Tuning a nanobody against a Deinococcus NifU family protein

The target is a NifU family Fe-S cluster assembly protein from the SUF system of Deinococcus. The site combines its N-terminal tail and first helix with a stretch of loop and helix much later in the chain.

Target sequence: MLPESLAREIIASHQQRPRNVGPQPQAAHAERANPGCGDQVEVWAGQDGERLKLSFSGKGCAISQASASLMTVLLSGKTPQEAQVLAGQFRAMVLGEAAPAPELGDLAALSGVSRLLSRRRCALLAWDALEDALQQA

Starting nanobody (VHH): QVQLVESGGGLVQPGRSLRLSCAASGYTFGIIITAWYRQAPGKQRELVASISSSGSTYYADSVKGRFTISRDNGKNTVYLQMNSLKPEDTAVYYCNVPLLGYWGQGTQVTVSS

Structure prediction before any mutation:
């Protein structure tokens, strides 16, 4: 569906030049790590009115870092309710339960991770951290 | 309903330029991944260039340095600037939105002396 060559360019761009990097003072935040592989992501869930303002920091494989960067781009400016819907669509794609919803945009570059359990965990790391952060807010 | 309309094709001499446009309508969320494909007579359709929603680009090796894909956010239009055209660029050029599976009708580009 998405050309594999474009998917690779999207992942490389977000891994090499991540978006929305850095902590937000006063924002709810949470950290997740994958034991044994060195992936680590922290997510800040700031808000401007009713709309999310996300940022992250981390280290690890291209999949975990690109997923975090892409998440902050997609979900910043969304309400928590809209973000919950998009997160559900992303999880369904990663788990191989649904084709990439068009609303996911560039996150469709990660659709191939559904074939390998370890890549699924990498792709979901930042999203799990976001869910933890939103529960603290 | 999504509609994709290509324009800007034509007959040009080698070394000249054309700019193709793909205007999209009928869907309700912003900037979407868009690709240009081409198909020459008797050949398989091939990916030429693509642009992601965040602006990441891809180009086939045969067009790198000569073609540029771009987007006008205000017009919901994606362009393919084709410079230094060669006879082997002769094809029908199609606009595609991969996530929706929609294709335009195509625009003919013919490069010939």
């Amino acid at each position: 569906m998405l050309p594999e060559s474009l998917a690779r360019e999207i992942i490389a761009s977000h891994q090499q030049r991540p978006r929305n990097v850095g902590p937000q003072p006063q924002a709810a935040h949470a950290e997740r790590a994958n034991p044994g592989c060195g992936d680590q992501v922290e997510v800040w869930a700031g808000q401007d009115g009713e709309r999310l303002k996300l940022s992250f920091s981390g280290k690890g494989c291209a999949i975990s870092q690109a997923s975090a960067s892409l998440m902050t781009v997609l979900l910043s400016g969304k309400t928590p309710q809209e973000a919950q819907v998009l997160a559900g669509q992303f999880r369904a794609m990663v788990l191989g339960e649904a084709a990439p919803a068009p609303e996911l945009g560039d996150l469709a570059a990660l659709s191939g991770v559904s074939r390998l359990l370890s890549r699924r965990r990498c792709a979901l790391l930042a999203w799990d951290a976001l869910e933890d952060a939103l529960q603290q807010a | 309903q999504v509609q994709l309309v290509e324009s800007g094709g034509g007959l040009v001499q080698p070394g000249r330029s054309l700019r193709l446009s793909c205007a999209a309508s009928g869907y309700t969320f912003g900037i979407i991944i868009t690709a240009w494909y081409r198909q020459a007579p008797g050949k398989q359709r091939e990916l030429v260039a693509s642009i992601s929603s965040s602006g990441s680009t891809y180009y086939a090796d045969s067009v790198k340095g000569r073609f540029t894909i771009s987007r006008d956010n205000g017009k919901n239009t994606v362009y393919l600037q084709m410079n230094s055209l060669k006879p082997e660029d002769t094809a029908v050029y199609y606009c595609n939105v991969p996530l929706l599976g929609y294709w335009g009708q195509g625009t003919q580009v013919t490069v010939s002396s």

All structures and binding effects here are computed, not measured. Numbering runs sequentially along each chain, without an antibody scheme.

Initially, the binder's CDR2 serines 52, 53 and 54 hydrogen-bond to target Asp106. Binder Ile33, Leu47 and Pro98 cover target Leu2 and Pro3, while CDR3 Leu99 and Leu100 rest on target Pro102. Each design is built on and compared with the best so far, the baseline.

When p.Ser52Asn is applied, binding should weaken sharply. The binder's serine fits against target Leu6 and Ile10 while bonding to Asp106. The variant has no reliable pose, so crowding by the larger amide is only an inference.

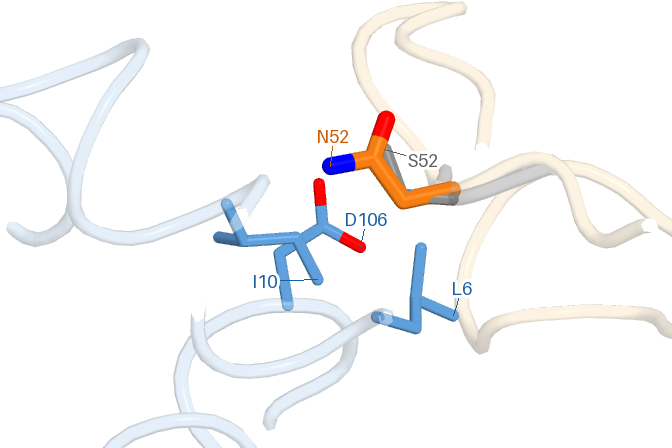
Binder p.Ser52Asn laid onto the earlier pose, with the old side chain gray, the new one orange, and target Leu6, Ile10 and Asp106 blue. Each close-up shows one of several predicted models, with close polar atoms joined by dashes; a bond that most other predictions lack is treated as absent in the text.

With p.Ser54Gln in place, the nanobody is predicted to bind far better. Glutamine keeps the backbone hydrogen bond to target Asp106, trades serine's other bond for packing against Asp106 and Val73, and hydrogen-bonds to His14. Its longer reach probably helps, and this becomes the baseline.

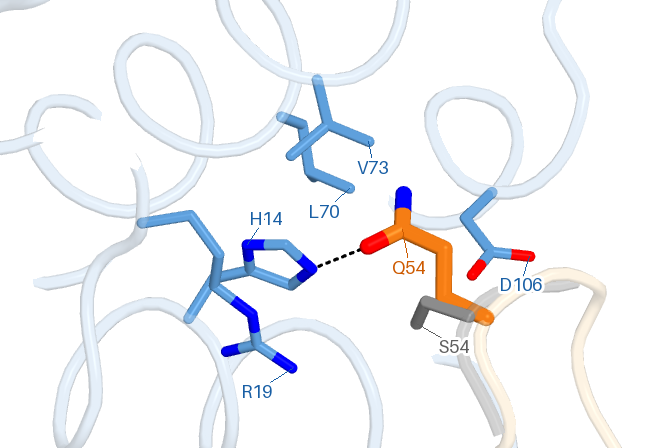
Binder p.Ser54Gln beside target His14, Val73 and Asp106.

Per the model, p.Leu99Val probably lowers affinity a great deal. The CDR3 leucine lies across target Pro102, Gly105 and Ala108, whereas valine rests only on Pro100, and binder Ser52 leaves target Leu6. Valine seems too short to cover this nonpolar patch.

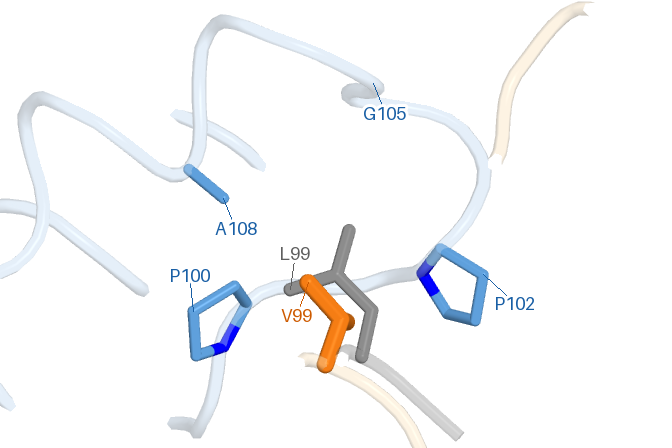
Binder p.Leu99Val beside target Pro100, Pro102, Gly105 and Ala108.

In the p.Ile33Val variant, predicted recognition of the target is much poorer. Either CDR1 side chain meets target Leu2. Binder Leu99 now joins it there, and binder Phe29 loses target Glu103. These modest differences hardly explain so large a drop.

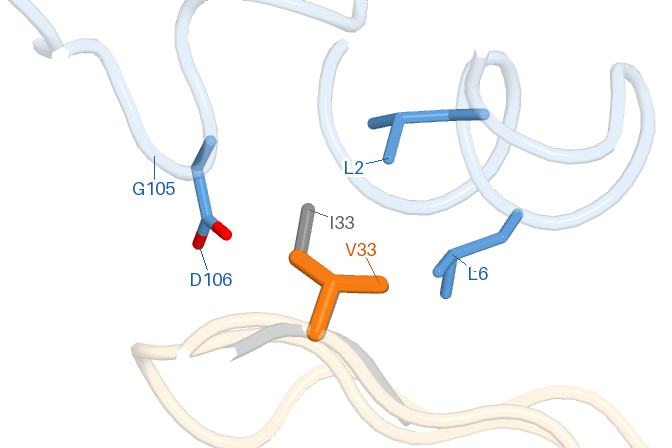
Binder p.Ile33Val near target Leu2, Leu6, Gly105 and Asp106.

In the p.Leu99Phe variant, the modelled interaction is greatly weakened. Leucine's fit against target Pro102, Gly105 and Ala108 gives way to a complex that cannot be placed with confidence. A rigid ring may be the wrong shape here, despite being hydrophobic.

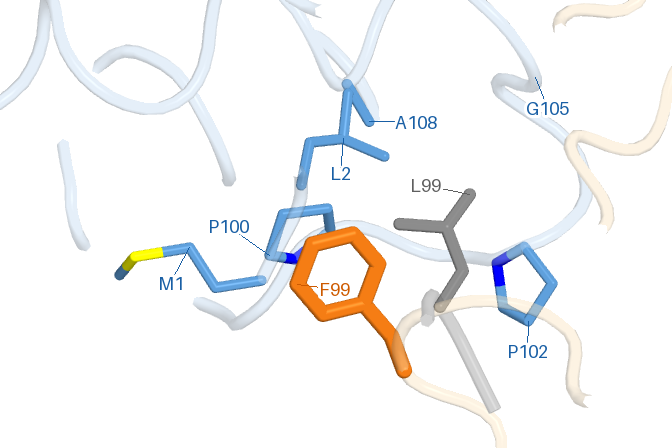
Binder p.Leu99Phe near target Leu2, Pro102, Gly105 and Ala108.

When p.Ser52Tyr is applied, binding is expected to fall steeply. No dependable pose emerges. As with asparagine, the likely trouble is limited room between target Leu6, Ile10 and Asp106, where serine supplies a hydroxyl with very little bulk.

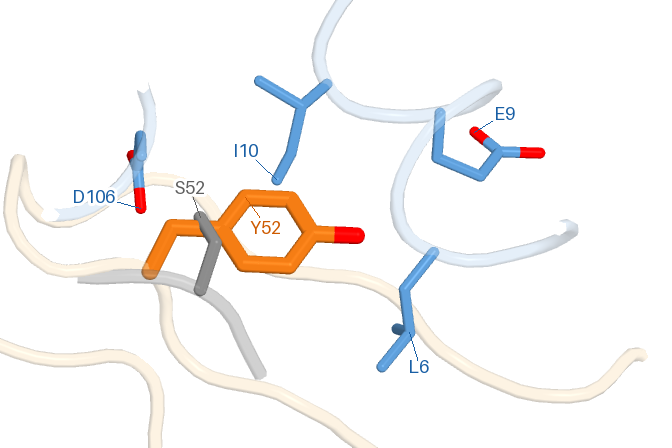
Binder p.Ser52Tyr beside target Leu6, Glu9, Ile10 and Asp106.

With p.Phe29Leu/p.Ile33Val/p.Gln54Ser in place, predicted binding is far worse. The pose shifts: binder Leu29 has no stable partner, Val33 moves from target Leu2 to Leu6, Ile10 and Asp106, and binder Ser54 only grazes target Arg19. Valine at 33 and serine at 54 each fare worse in single comparisons, but their shares here, and that of Leu29, cannot be separated.

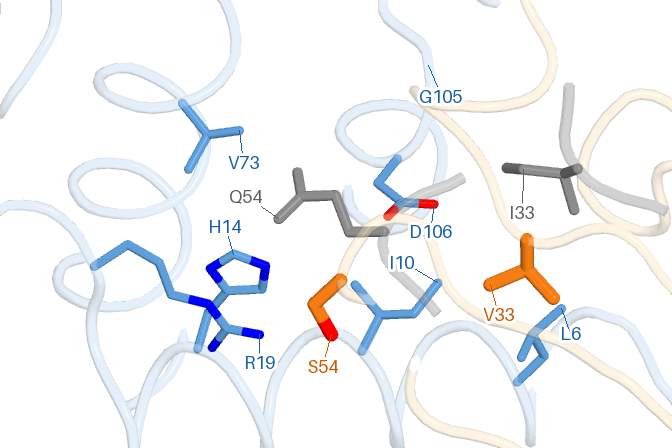
Binder p.Ile33Val/p.Gln54Ser with target Leu6, Ile10, His14, Arg19 and Asp106.

Per the model, p.Ile51Met probably lowers affinity. Both CDR2 side chains merely brush target Leu6, yet binder Phe29 loses target Glu103 and binder Gln54 loses its bond to target His14. The effect looks indirect, and its cause is unclear.

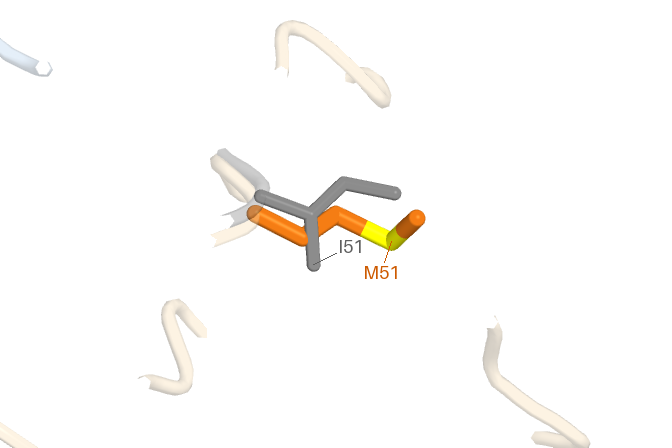
Binder p.Ile51Met, with no target residue close enough to draw.

In the p.Tyr58Val variant, computed recognition is better. Tyrosine touches only target Ser5, while valine nestles against Ser5, Leu6 and Glu9, suggesting that a compact side chain suits this helix face. The gain comes even though binder Phe29, Gln54 and Ser56 lose their hold on target Glu103, His14 and Ile10, respectively. Val58 joins Gln54 in the baseline.

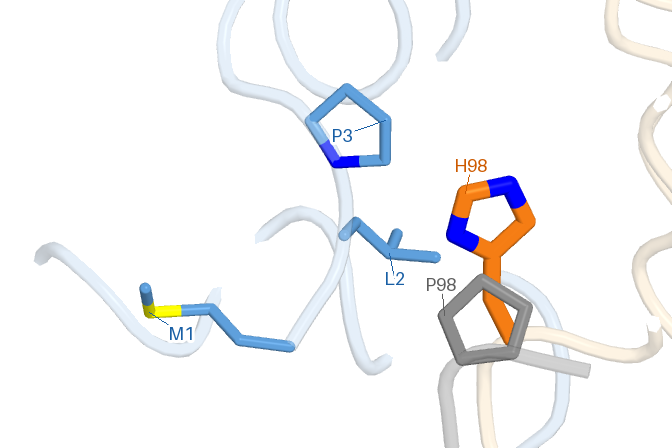
Binder p.Pro98His beside target Met1, Leu2 and Pro3.

One design precedes that valine change, and so is compared with the baseline carrying Gln54 alone: in the p.Pro98His variant, the modelled interaction is much weaker. The CDR3 proline sits against target Pro3 and makes a backbone hydrogen bond with Met1, while histidine yields no trustworthy pose. Proline's rigidity may hold the loop against the target's tail. The designs that follow keep Pro98 and carry Val58.

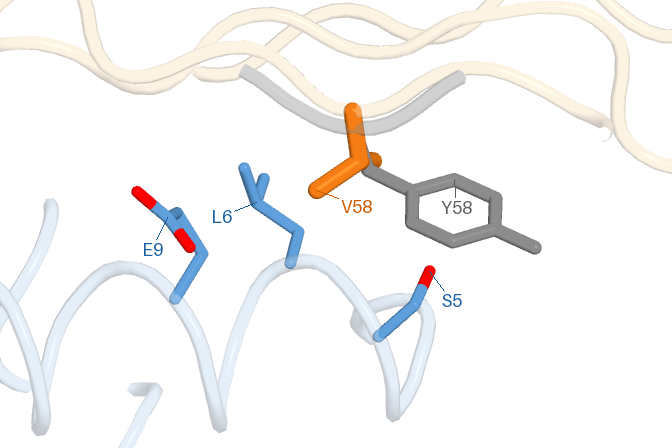
Binder p.Tyr58Val beside target Ser5, Leu6 and Glu9.

When p.Leu99Asn is applied, predicted binding weakens sharply. Asparagine only skims target Pro102, Gly105, Ala108 and their neighbours, where leucine packs. The two are similarly branched, so the result suggests that a polar amide is a poor match for this patch.

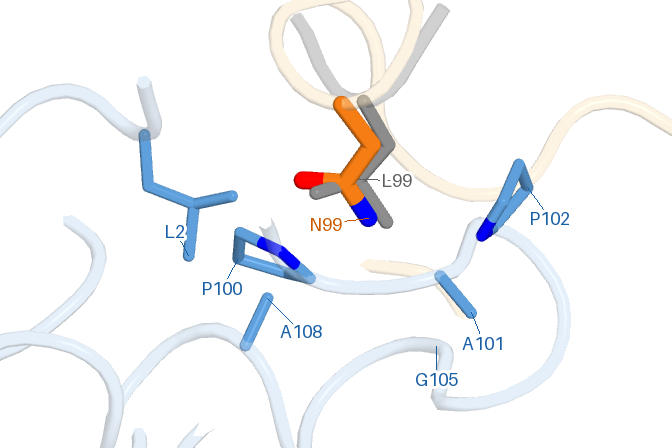
Binder p.Leu99Asn near target Pro100, Pro102, Gly105 and Ala108.

With p.Ile51Tyr/p.Ser52Phe/p.Ser56Tyr in place, the nanobody is expected to bind far worse. Binder Phe52 meets target Glu9 and Ile10 but lacks serine's bond to Asp106, and neither tyrosine finds firm contact. The pose shifts, pulling binder Ile33 and Leu47 off the target's tail. Bulk at 52 is a reasonable suspect, though this design does not isolate it.

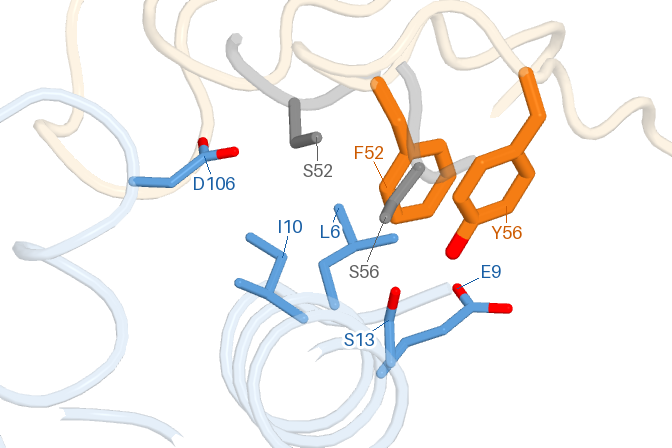
Binder p.Ser52Phe/p.Ser56Tyr with target Leu6, Glu9, Ile10 and Asp106.

Per the model, p.Ile33Asn/p.Ile51Lys/p.Pro98Trp probably cuts affinity severely. There is no reliable pose to inspect. The changes remove a hydrophobic partner of target Leu2, add a charge and replace the CDR3 proline, and any of these could contribute.

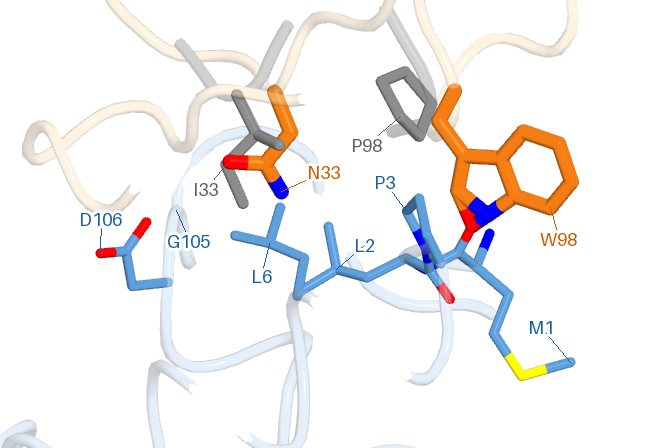
Binder p.Ile33Asn/p.Pro98Trp near target Met1, Leu2, Pro3 and Leu6.

In the p.Gly30Asp/p.Ser56Asp/p.Leu100Tyr variant, predicted recognition is better. Where binder Ser56 only grazes the helix, Asp56 lies against target Ile10 and hydrogen-bonds to Ser13, despite the nearby negative charges of Glu9 and Asp106. Binder Tyr100 keeps leucine's contact with target Pro102, and position 30 still has no steady partner. No single change can take the credit, and all three enter the baseline.

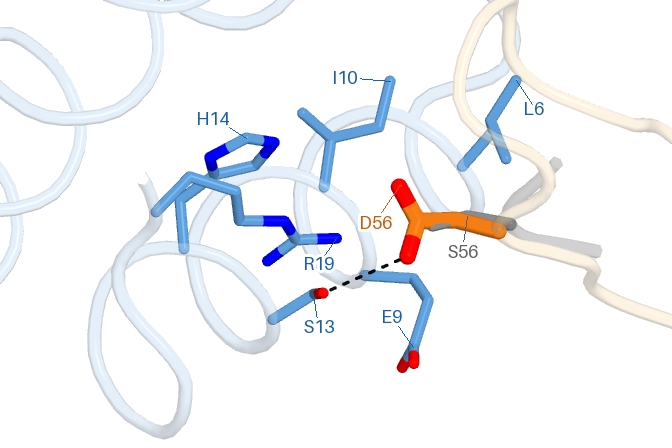
Binder p.Ser56Asp beside target Glu9, Ile10 and Ser13.

In the p.Leu99Phe variant of this baseline, the computed interaction is greatly weakened. The ring keeps target Ala108 but exchanges Pro102 and Gly105 for Leu2 and Pro100. Binder Ser50 and Ser52 also lose target Leu6, and binder Gln54 loses target Val73, as though accommodating the ring unseats CDR2.

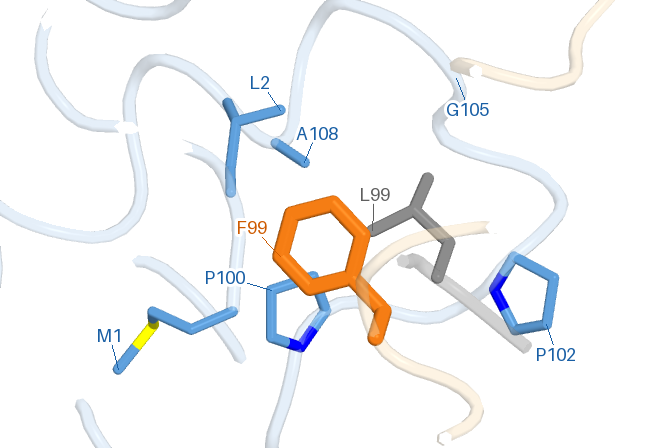
Binder p.Leu99Phe with target Leu2, Pro100, Pro102 and Ala108.

When p.Ser50Ala is applied, predicted binding stays about the same. Both side chains touch target Leu6, so the hydroxyl appears dispensable. The baseline keeps Ser50.

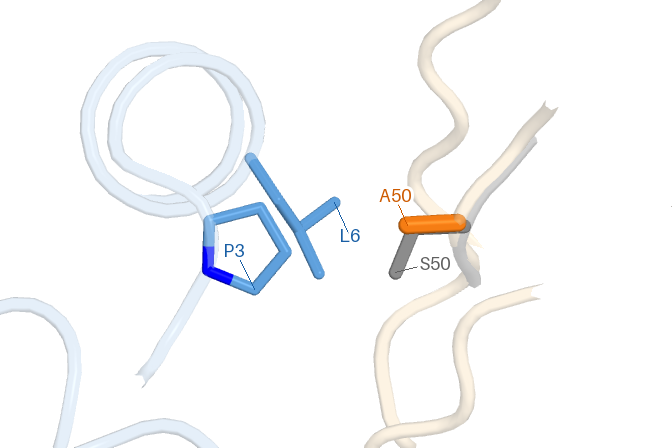
Binder p.Ser50Ala beside target Pro3 and Leu6.

With p.Pro98Phe in place, modelled binding is far worse. Proline here contacts target Met1 and Leu2, while phenylalanine contacts Leu2 and Pro3. Binder Ser50 and Ser52 lose target Leu6, and binder Leu99 loses target Gly105. A large residue at 98 plausibly disturbs how the whole nanobody sits.

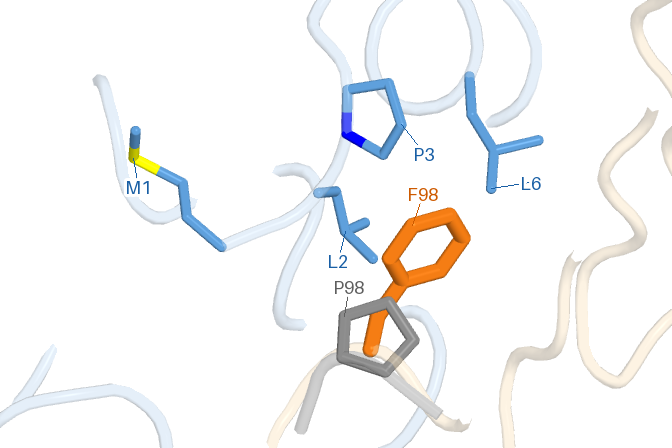
Binder p.Pro98Phe near target Met1, Leu2, Pro3 and Leu6.

The best design overall is p.Gly30Asp/p.Ser54Gln/p.Ser56Asp/p.Tyr58Val/p.Leu100Tyr. It is predicted to bind far better than the start, with a confidently modelled interface.

Final sequence: QVQLVESGGGLVQPGRSLRLSCAASGYTFDIIITAWYRQAPGKQRELVASISSQGDTVYADSVKGRFTISRDNGKNTVYLQMNSLKPEDTAVYYCNVPLYGYWGQGTQVTVSS

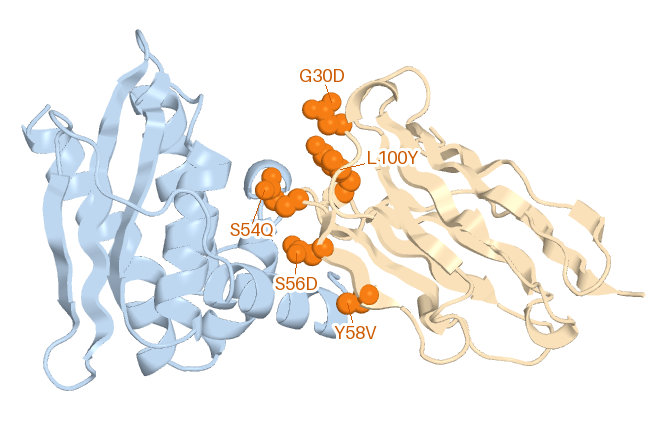
The final complex, with the target pale blue, the binder pale orange and side chains that differ from the start as orange spheres.

The predictions favor a binder that hydrogen-bonds to target Asp106 and packs closely around it. In CDR2, that means a small Ser52 alongside Ser53, a longer Gln54 reaching target Val73, and a compact Val58 on the first helix, with serine or alanine acceptable at 50. Binder Ile33 and Pro98 are preferred against the target's tail, and Leu99 on the patch formed by target Pro102, Gly105 and Ala108. Binder Asp30, Asp56 and Tyr100 are supported only as a set. The predictions argue against enlarging 52, shortening 33, replacing Ile51, putting an aromatic ring at 98, or making 99 shorter, aromatic or polar.